# Side-chain changes in an antibody Fv designed against a bacterial HORMA domain

The target, a HORMA domain-containing protein from Streptomyces, has the sequence: MTGRPWHAEWTFISASGVTTGTVDRARYFDIRAAIFEAADKSLRDPAHGETAKRDEPWKLLVGALYSEAMLSADETGTWHYKSPDGWANVTIRFTP

The starting Fv is: VH: EVQLQQSGAEIVRSGASVKLSCAASGFTIDDYLMHWVKQRPEQGLEWIGWIYPRFGDTAYAPKFQGKATMTADTSSNTAYLQLSRLTSEDTAVYFCNGLQHFENDEIMDYWGQGTTLTVSS VL: DVLMTQTPLSLPVSLGDQASISCRSSQSLLGSNGKNLLEWYLQKPGQSPKLLIYKASNRFSGVPDRFSGSGSGTDFTLKISRVEAEDLGVYYCFQVLGYPYTFGGGTKLEIK

Predicted starting complex, target first:
């Protein structure tokens, strides 16, 4: 807990199911990595018999985490993202 | 000391292909968006796309779909831009840029020095 | 595509003047948390672009406080309160809300 001021929680909702998780890390970089791993897992659904398709919803999440979240979370202490298609719900929080 | 070192100037025949490089030092490119930007004389800056090296995913501006191919080699810490079927419209300076992240809560903005490409007839 | 329109194309100034550069987008640049996903860059002659302002109004590290960004939605302004010689070059706005990401056409700040 101490020395891990970054918190993230996520819900990824796809046709195959729901992926949820939380993480606490020392660096924002590690938070972002955990979110991308969870997002990738949500898109790689063995029930569909295909590899995950990293299409527009993925590209929007990447952009949001590199443009909006990266630059906003340290100002306000909390950042929320909901993808337009309802796939991704992400919260990142900084508590020193 | 973070640096993006781009490959040297190129003069290439119309119709050929070229592969430009952007080698990073002082950080690993795996989890950064690596952007490519084109600048023709007197036409300003134009975004080509980004690559996310860890996953290999790309996003291209529609104008560059089919013209540009971005790749990355995480073992050599280098991003690449390939341009195909070159025409005079491809004569430009090409920049790479590393998207910032909060390492120690710092925002970082790194640009390569640019590579001048000249397409000859 | 989000069209980014900068005015003026050229801005001649005397050192010490105030300068004001406008950027207008064809769509709102407000992101999901209500932050404007607009950046300002300066490219000095013979150099790569460098980030000045992010999220419309936040100065990047090391950028002097004579630079300020303002605006919201579709209308944005970069202001330089007292122009110095090191400020000369071409200024670009850049939107990172929607694909493709797009630059404005640039504004050249030059000595009259």
């Amino acid at each position: 807990m101490t020395g891990r001021p970054w918190h993230a929680e996520w819900t990824f909702i796809s046709a195959s199911g729901v992926t949820t998780g939380t993480v606490d890390r020392a660096r924002y970089f590690d938070i972002r990595a955990a979110i991308f791993e969870a997002a990738d897992k949500s898109l790689r659904d063995p029930a569909h018999g295909e590899t995950a398709k990293r299409d527009e919803p993925w590209k929007l999440l990447v952009g949001a985490l590199y443009s909006e979240a990266m630059l906003s979370a340290d100002e306000t202490g909390t950042w929320h993202y909901k993808s337009p298609d309802g796939w991704a719900n992400v919260t990142i929080r900084f508590t020193p | 000391e973070v640096q993006l070192q781009q490959s040297g100037a190129e003069i290439v025949r119309s119709g050929a292909s070229v592969k430009l490089s952007c080698a990073a030092s002082g950080f690993t490119i795996d989890d950064y968006l690596m952007h490519w930007v084109k600048q023709r004389p007197e036409q300003g800056l134009e975004w080509i796309g980004w690559i996310y090296p860890r996953f290999g995913d790309t996003a291209y501006a529609p104008k560059f779909q089919g013209k540009a191919t971005m790749t990355a080699d995480t073992s050599s810490n280098t991003a690449y831009l390939q341009l195909s079927r070159l025409t005079s419209e491809d004569t430009a300076v090409y920049f790479c840029n590393g998207l910032q992240h909060f390492e120690n809560d710092e925002i970082m903005d790194y640009w390569g020095q640019g590579t001048t490409l000249t397409v000859s007839s | 595509d989000v069209l980014m329109t900068q005015t003026p194309l050229s801005l001649p100034v005397s050192l010490g003047d105030q300068a004001s550069i406008s950027c207008r987008s064809s769509q709102s640049l407000l992101g999901s948390n209500g932050k404007n996903l607009l950046e300002w860059y300066l490219q000095k002659p013979g150099q790569s672009p460098k980030l000045l302002i992010y999220k419309a109004s936040n100065r990047f590290s090391g950028v002097p406080d004579r630079f300020s960004g303002s605006g919201s939605g579709t209308d944005f302004t970069l202001k330089i309160s007292r122009v110095e010689a090191e400020d000369l070059g071409v200024y670009y706005c850049f939107q990172v809300l929607g694909y493709p990401y797009t630059f404005g056409g640039g504004t050249k700040l030059e000595i009259k």

The site is largely helical. In the starting design, VH covers target Phe29, Phe36, Trp58, Val62 and Tyr66, while VL meets Glu68, Leu71 and Glu75. Binder residues are labelled VH or VL and numbered sequentially along each chain, not by an antibody scheme; unlabelled residues belong to the target. All structures and shifts in binding are computed predictions, unconfirmed by measurement. Each trial modifies the reference, the best design up to that point.

## Trial 1. VH Gln100 and Asn104

Aspartate goes in place of VH Gln100, which grazes Arg32 and Tyr66, and threonine in place of VH Asn104, which has no stable contact. Both lie in CDR-H3. After these changes the predicted affinity is higher, and this design becomes the reference.

The aspartate forms a salt bridge with Arg32 and rests against Tyr66, while the threonine remains unengaged. Charge pairing is the likely benefit, although neither change is tested alone.

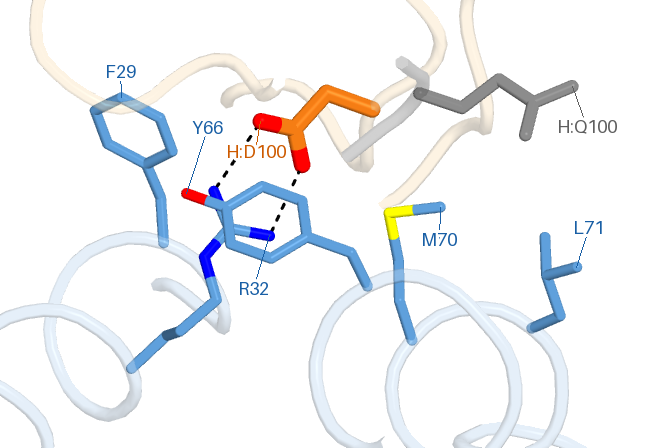
Aspartate in place of VH Gln100, near Arg32 and Tyr66, with the old side chain gray, the new one orange and target residues blue. Only one of the repeated predictions is pictured each time, with dashes for its possible hydrogen bonds; some don't hold up in repeat predictions, and the text doesn't count them.

## Trial 2. VL Tyr54 and Tyr101

Glutamate goes in place of framework VL Tyr54, which has no lasting contact in the reference, and phenylalanine in place of VL Tyr101, which brushes Gly63 and Ser67 from CDR-L3. The pair yields a far looser predicted binder.

No reliable complex emerges, so contacts cannot explain the result. The tyrosines may support the binding loops.

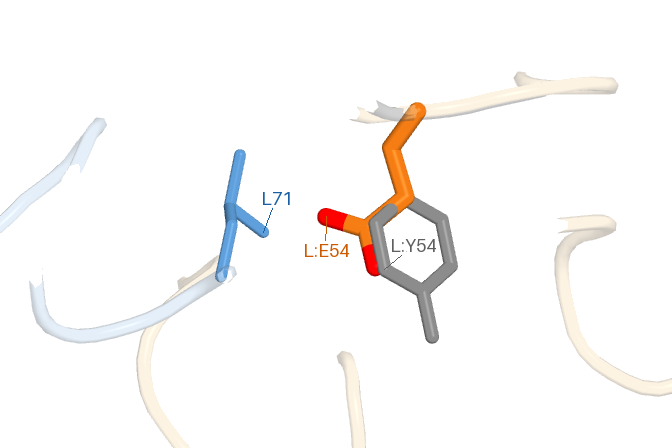
Glutamate in place of VL Tyr54, near Leu71, with the variant laid onto the reference pose.

## Trial 3. VH Trp50 and Tyr52

In CDR-H2, phenylalanine goes in place of VH Trp50, which lies against Lys59 and Val62, and arginine in place of VH Tyr52, which meets Phe36 and Val62. This makes predicted binding much weaker.

The Fv cannot be placed with confidence. A smaller ring may cover Val62 poorly, and a charge probably suits this nonpolar patch badly.

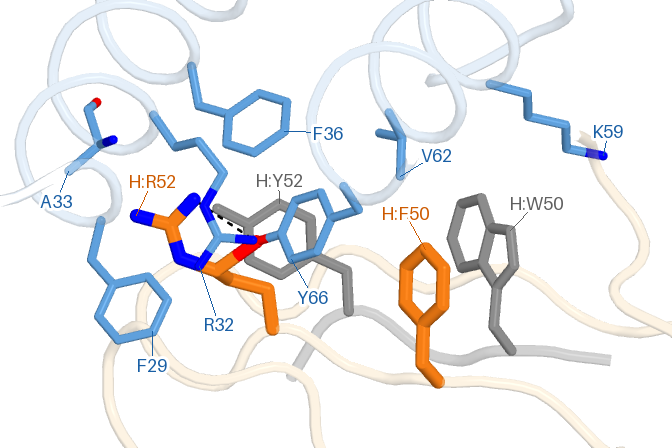
Phenylalanine and arginine in place of VH Trp50 and Tyr52, with Phe36, Lys59 and Val62.

## Trial 4. VH Leu33 and Glu103

Methionine goes in place of VH Leu33, seated on Val62 and Tyr66 in CDR-H1, and glutamine in place of VH Glu103, which skims Arg27 from CDR-H3. The modelled interaction is severely undermined.

Methionine keeps Tyr66 but loses Val62, glutamine touches Asp74, and VH Phe55 leaves Asp40 and Trp58. Leucine's shape may be needed to span both nonpolar partners, though the lost charge could also matter.

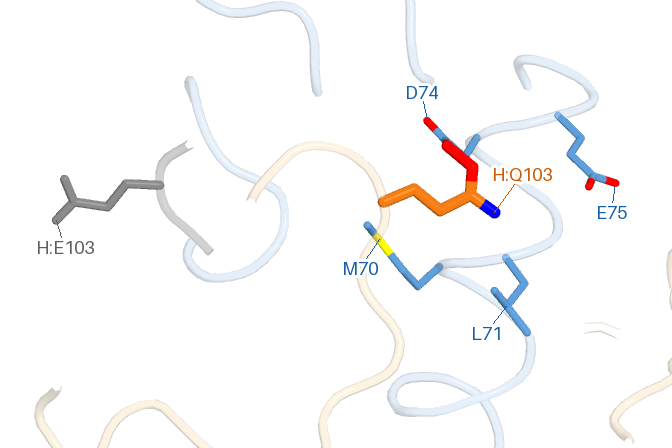
Glutamine in place of VH Glu103, near Asp74, with the reference binder laid onto the new pose.

## Trial 5. VH His101 and Phe102

Tyrosine goes in place of VH His101, which contacts Tyr28 and Met70, and proline in place of VH Phe102, which has no persistent partner. After these CDR-H3 changes the expected affinity is higher, and both are carried into the new reference.

Tyrosine lies against Met70 and Ala73, and proline grazes Phe29. VH Tyr52 also gains Tyr66, and VL Lys35 gains Glu68. The larger ring may cover this nonpolar surface better while proline stiffens the loop, but their contributions are not separated.

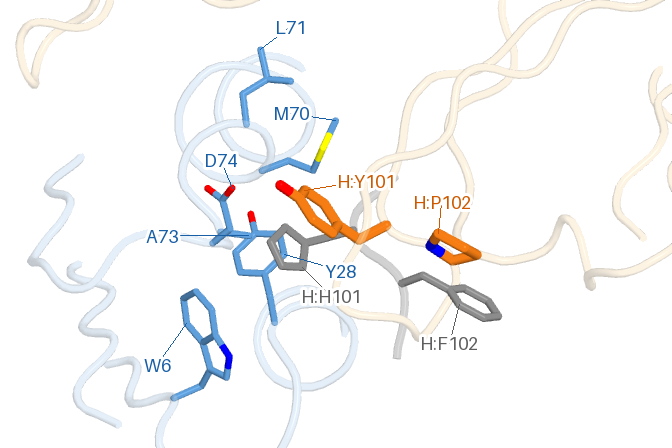
Tyrosine and proline in place of VH His101 and Phe102, with Tyr28, Met70 and Ala73.

## Trial 6. VH Tyr101 and Glu103

Glutamine goes in place of VH Tyr101, which covers Met70 and Ala73, and aspartate in place of VH Glu103, lightly touching Arg27. Together they yield a looser predicted binder.

Glutamine keeps Met70 and hydrogen-bonds to the Leu71 backbone but loses Ala73, while aspartate settles against Arg27. The new hydrogen bond may not compensate for the ring's packing.

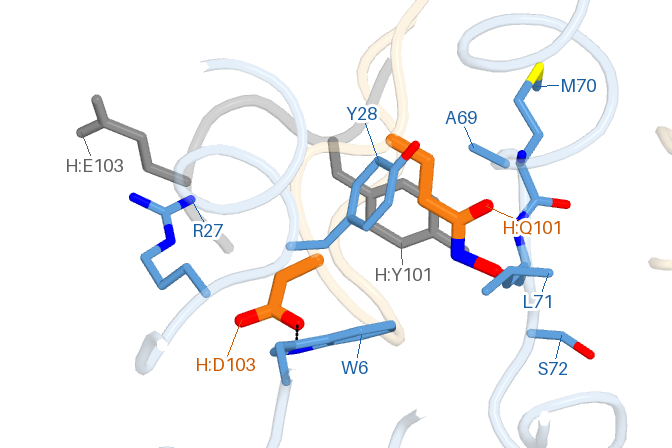
Glutamine and aspartate in place of VH Tyr101 and Glu103, with Arg27, Met70 and Leu71.

## Trial 7. VH Phe55 and VL Val96

Arginine goes in place of VH Phe55, which sits among Phe36, Asp40, Arg54 and Trp58 in CDR-H2. Asparagine goes in place of VL Val96, which meets Ser67 from CDR-L3. This makes computed binding weaker.

The pose moves, although asparagine retains Ser67. Arginine forms a salt bridge with Asp40 but loses Phe36 and Arg54 and approaches the like-charged Arg44. Repulsion and lost aromatic packing plausibly outweigh the bridge.

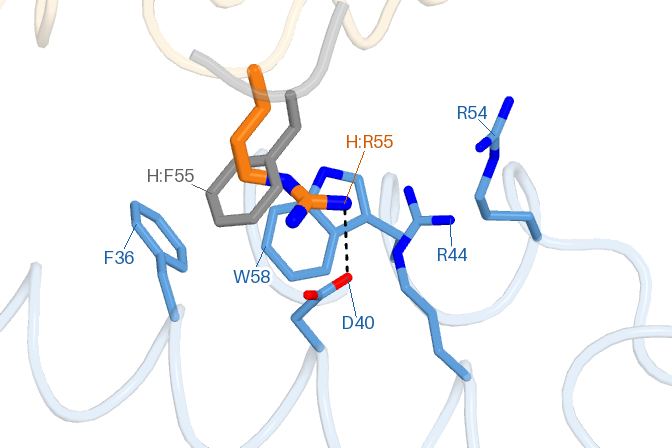
Arginine in place of VH Phe55, with Phe36, Asp40, Arg44 and Trp58.

## Trial 8. VH Glu103 and VL Val96

Aspartate goes in place of VH Glu103, at the fringe of Arg27, and asparagine in place of VL Val96, against Ser67. The predicted interaction is undermined.

Aspartate contacts Arg27 and hydrogen-bonds to Trp6. Asparagine keeps the backbone hydrogen bond to Ser67 but loses the packing. That may be the cost, although it kept both in trial 7.

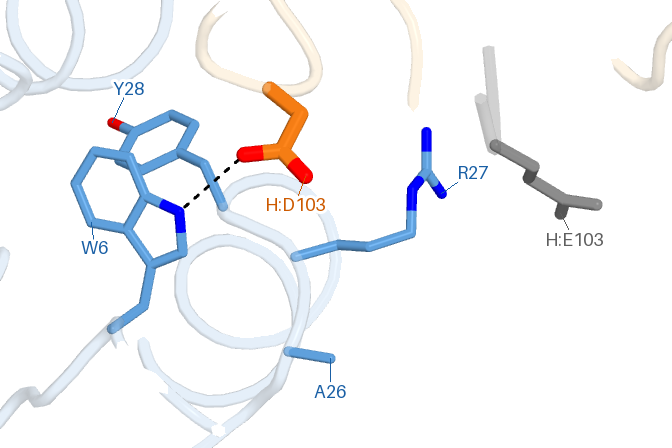
Aspartate in place of VH Glu103, near Trp6 and Arg27, with the reference binder laid onto the new pose.

## Trial 9. VH Tyr52 and Glu103

Leucine goes in place of VH Tyr52, which touches Phe36, Val62 and Tyr66, and aspartate in place of VH Glu103, just reaching Arg27. Afterwards the predicted affinity is about the same, and the reference stands.

Leucine keeps the tyrosine's partners, suggesting that nonpolar bulk can suffice here. Aspartate forms a salt bridge with Arg27, but the pose shifts and VH Asp31 and VH Tyr32 lose Phe29. Gains and losses may cancel.

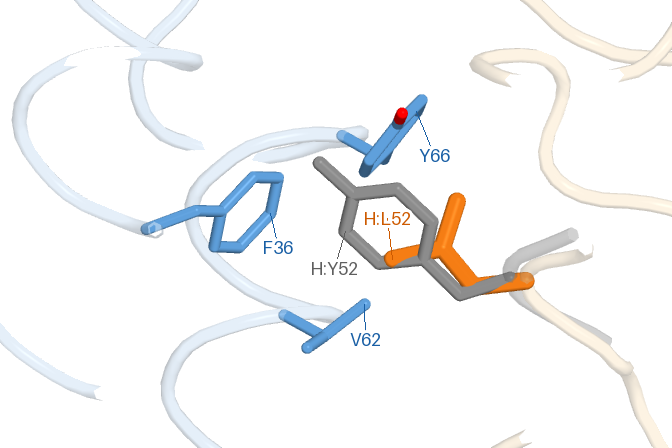
Leucine in place of VH Tyr52, with Phe36, Val62 and Tyr66.

## Trial 10. VH Phe55 and Ile107

Leucine goes in place of VH Phe55, lodged among Phe36, Asp40, Arg54 and Trp58, and also in place of VH Ile107, which brushes Met70 and Leu71 from CDR-H3. The combination yields a looser modelled binder.

VH Leu107 rests on Leu71, but VH Leu55 retains only Trp58. Read with trial 7, this suggests that position 55 needs a broad ring.

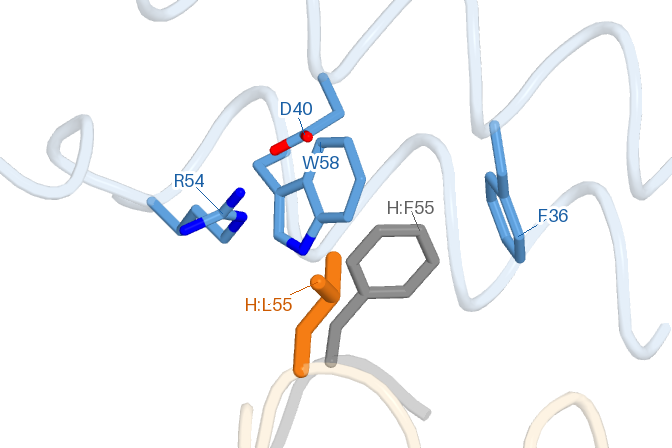
Leucine in place of VH Phe55, with Phe36, Asp40, Arg54 and Trp58.

## Trial 11. VL Gly31 and Ser32

In CDR-L1, asparagine goes in place of both VL Gly31, which grazes Glu68, and VL Ser32, whose backbone hydrogen-bonds to it. This makes expected binding weaker.

VL Asn31 gains a hydrogen bond to Glu68, but the backbone bonds from VL positions 32 and 33 disappear. Small residues probably let this loop cradle the carboxylate.

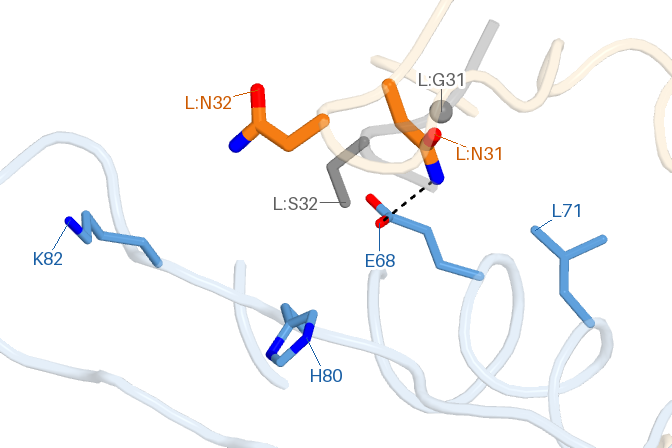
Asparagines in place of VL Gly31 and Ser32, with Glu68 and Lys82.

## Trial 12. VL Lys35 and Leu37

Tyrosine goes in place of VL Lys35, which contacts Glu68 and forms a salt bridge with Glu75, and arginine in place of VL Leu37, which leans on Glu68. With these CDR-L1 changes, the computed interaction is greatly undermined.

Arginine pairs with Glu68 and hydrogen-bonds to Ser67, but tyrosine touches only Thr76, and several VH contacts lapse. Losing the lysine's bridge or crowding position 37 could be responsible.

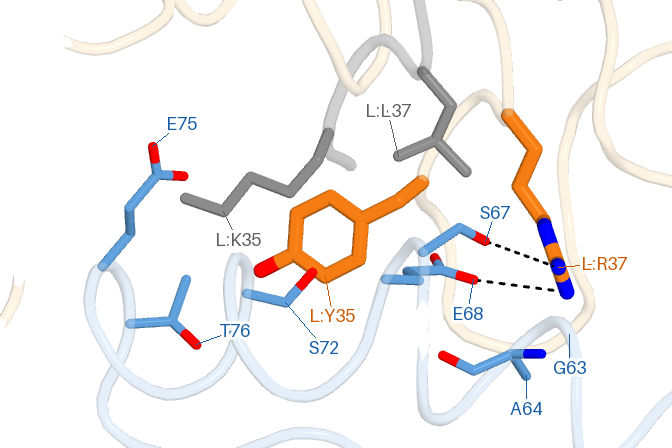
Tyrosine and arginine in place of VL Lys35 and Leu37, with Ser67, Glu68, Glu75 and Thr76.

## Trial 13. VH Tyr32 and Trp50

Arginine goes in place of VH Tyr32, which meets Phe29 from CDR-H1, and methionine in place of VH Trp50, over Lys59 and Val62. After these changes the predicted affinity is far lower.

As with the earlier loss of this tryptophan, no dependable pose results. Its broad ring may be important, though another aromatic residue is lost each time.

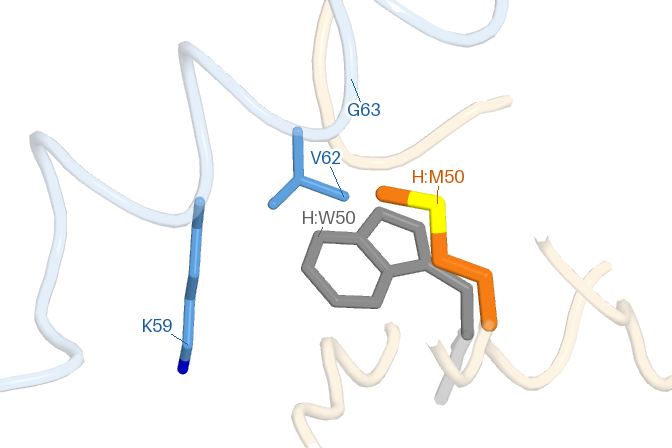
Methionine in place of VH Trp50, with Lys59, Val62 and Gly63.

## Trial 14. VH Tyr32 and Ala59

Glutamine goes in place of VH Tyr32, against Phe29, and leucine in place of VH Ala59, which skims Lys59 from CDR-H2. The pair yields a much looser predicted binder.

Leucine presses against Lys59, glutamine loses Phe29, and VH Phe55 leaves Phe36. Phe29 probably prefers an aromatic partner, although the added bulk may also displace CDR-H2.

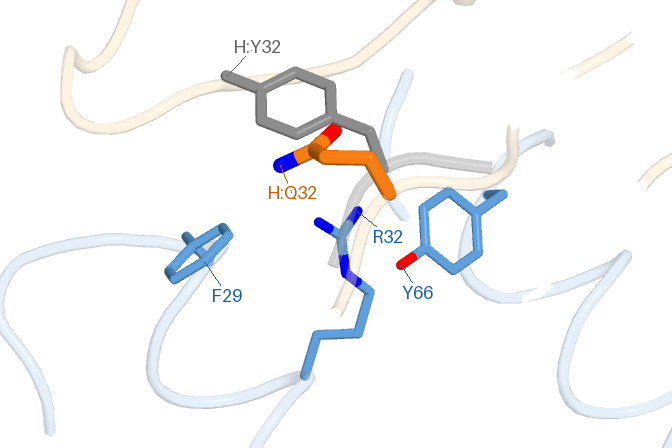
Glutamine in place of VH Tyr32, with Phe29, Arg32 and Tyr66.

## Trial 15. VH Leu33 and VL Val96

Isoleucine goes in place of both VH Leu33, on Val62 and Tyr66, and VL Val96, on Ser67. This makes modelled binding far weaker.

The pose shifts, and VL Ile96 loses the backbone hydrogen bond to Ser67. VH Ile33, like the earlier methionine, keeps Tyr66 but loses Val62, suggesting that shape matters here beyond hydrophobicity.

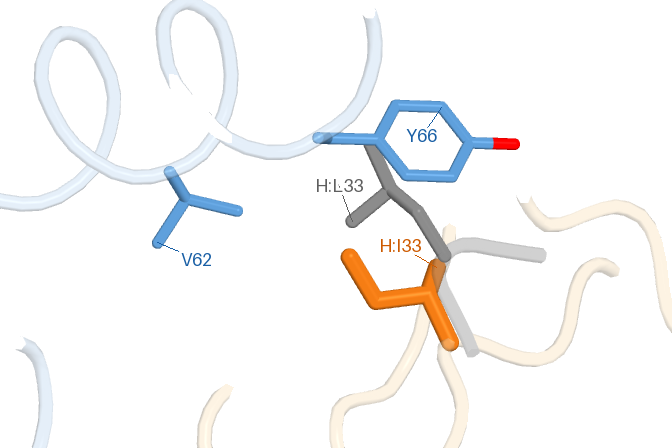
Isoleucine in place of VH Leu33, with Val62 and Tyr66.

## The resulting design

The best design comes from trial 5 and carries VH Asp100, Tyr101, Pro102 and Thr104. It is predicted to bind far better than the start, with a confidently modelled interface. Its sequence is: VH: EVQLQQSGAEIVRSGASVKLSCAASGFTIDDYLMHWVKQRPEQGLEWIGWIYPRFGDTAYAPKFQGKATMTADTSSNTAYLQLSRLTSEDTAVYFCNGLDYPETDEIMDYWGQGTTLTVSS VL: DVLMTQTPLSLPVSLGDQASISCRSSQSLLGSNGKNLLEWYLQKPGQSPKLLIYKASNRFSGVPDRFSGSGSGTDFTLKISRVEAEDLGVYYCFQVLGYPYTFGGGTKLEIK

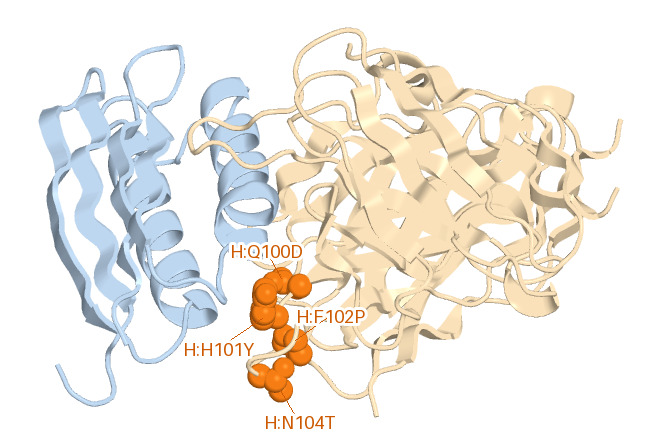
The final complex, with the target pale blue, the binder pale orange and side chains that differ from the start as orange spheres.

## What the target asks of a binder

Because changes came in pairs, preferences at single positions remain inferences. The predictions favor nonpolar coverage of Phe36, Trp58, Val62 and Tyr66: leucine at VH 33, tryptophan at VH 50, tyrosine or perhaps leucine at VH 52, and phenylalanine at VH 55. They also favor tyrosine at VH 32 against Phe29, and at VH 101, followed by proline, over Met70 and Ala73.

Around this core, the favored design pairs VH Asp100 with Arg32, VH Asp57 with Arg54, and VL Lys35 and VL Lys55 with Glu75. It keeps VL 31 and 32 small and VL Leu37 beside Glu68, and VL Val96 against Ser67.

The predictions disfavor positive charge at VH 52 or 55, reshaping VH Leu33, and replacing VL Tyr54 and VL Tyr101 together, despite their scant target contact. Above all, they disfavor trading established packing for an extra salt bridge or hydrogen bond.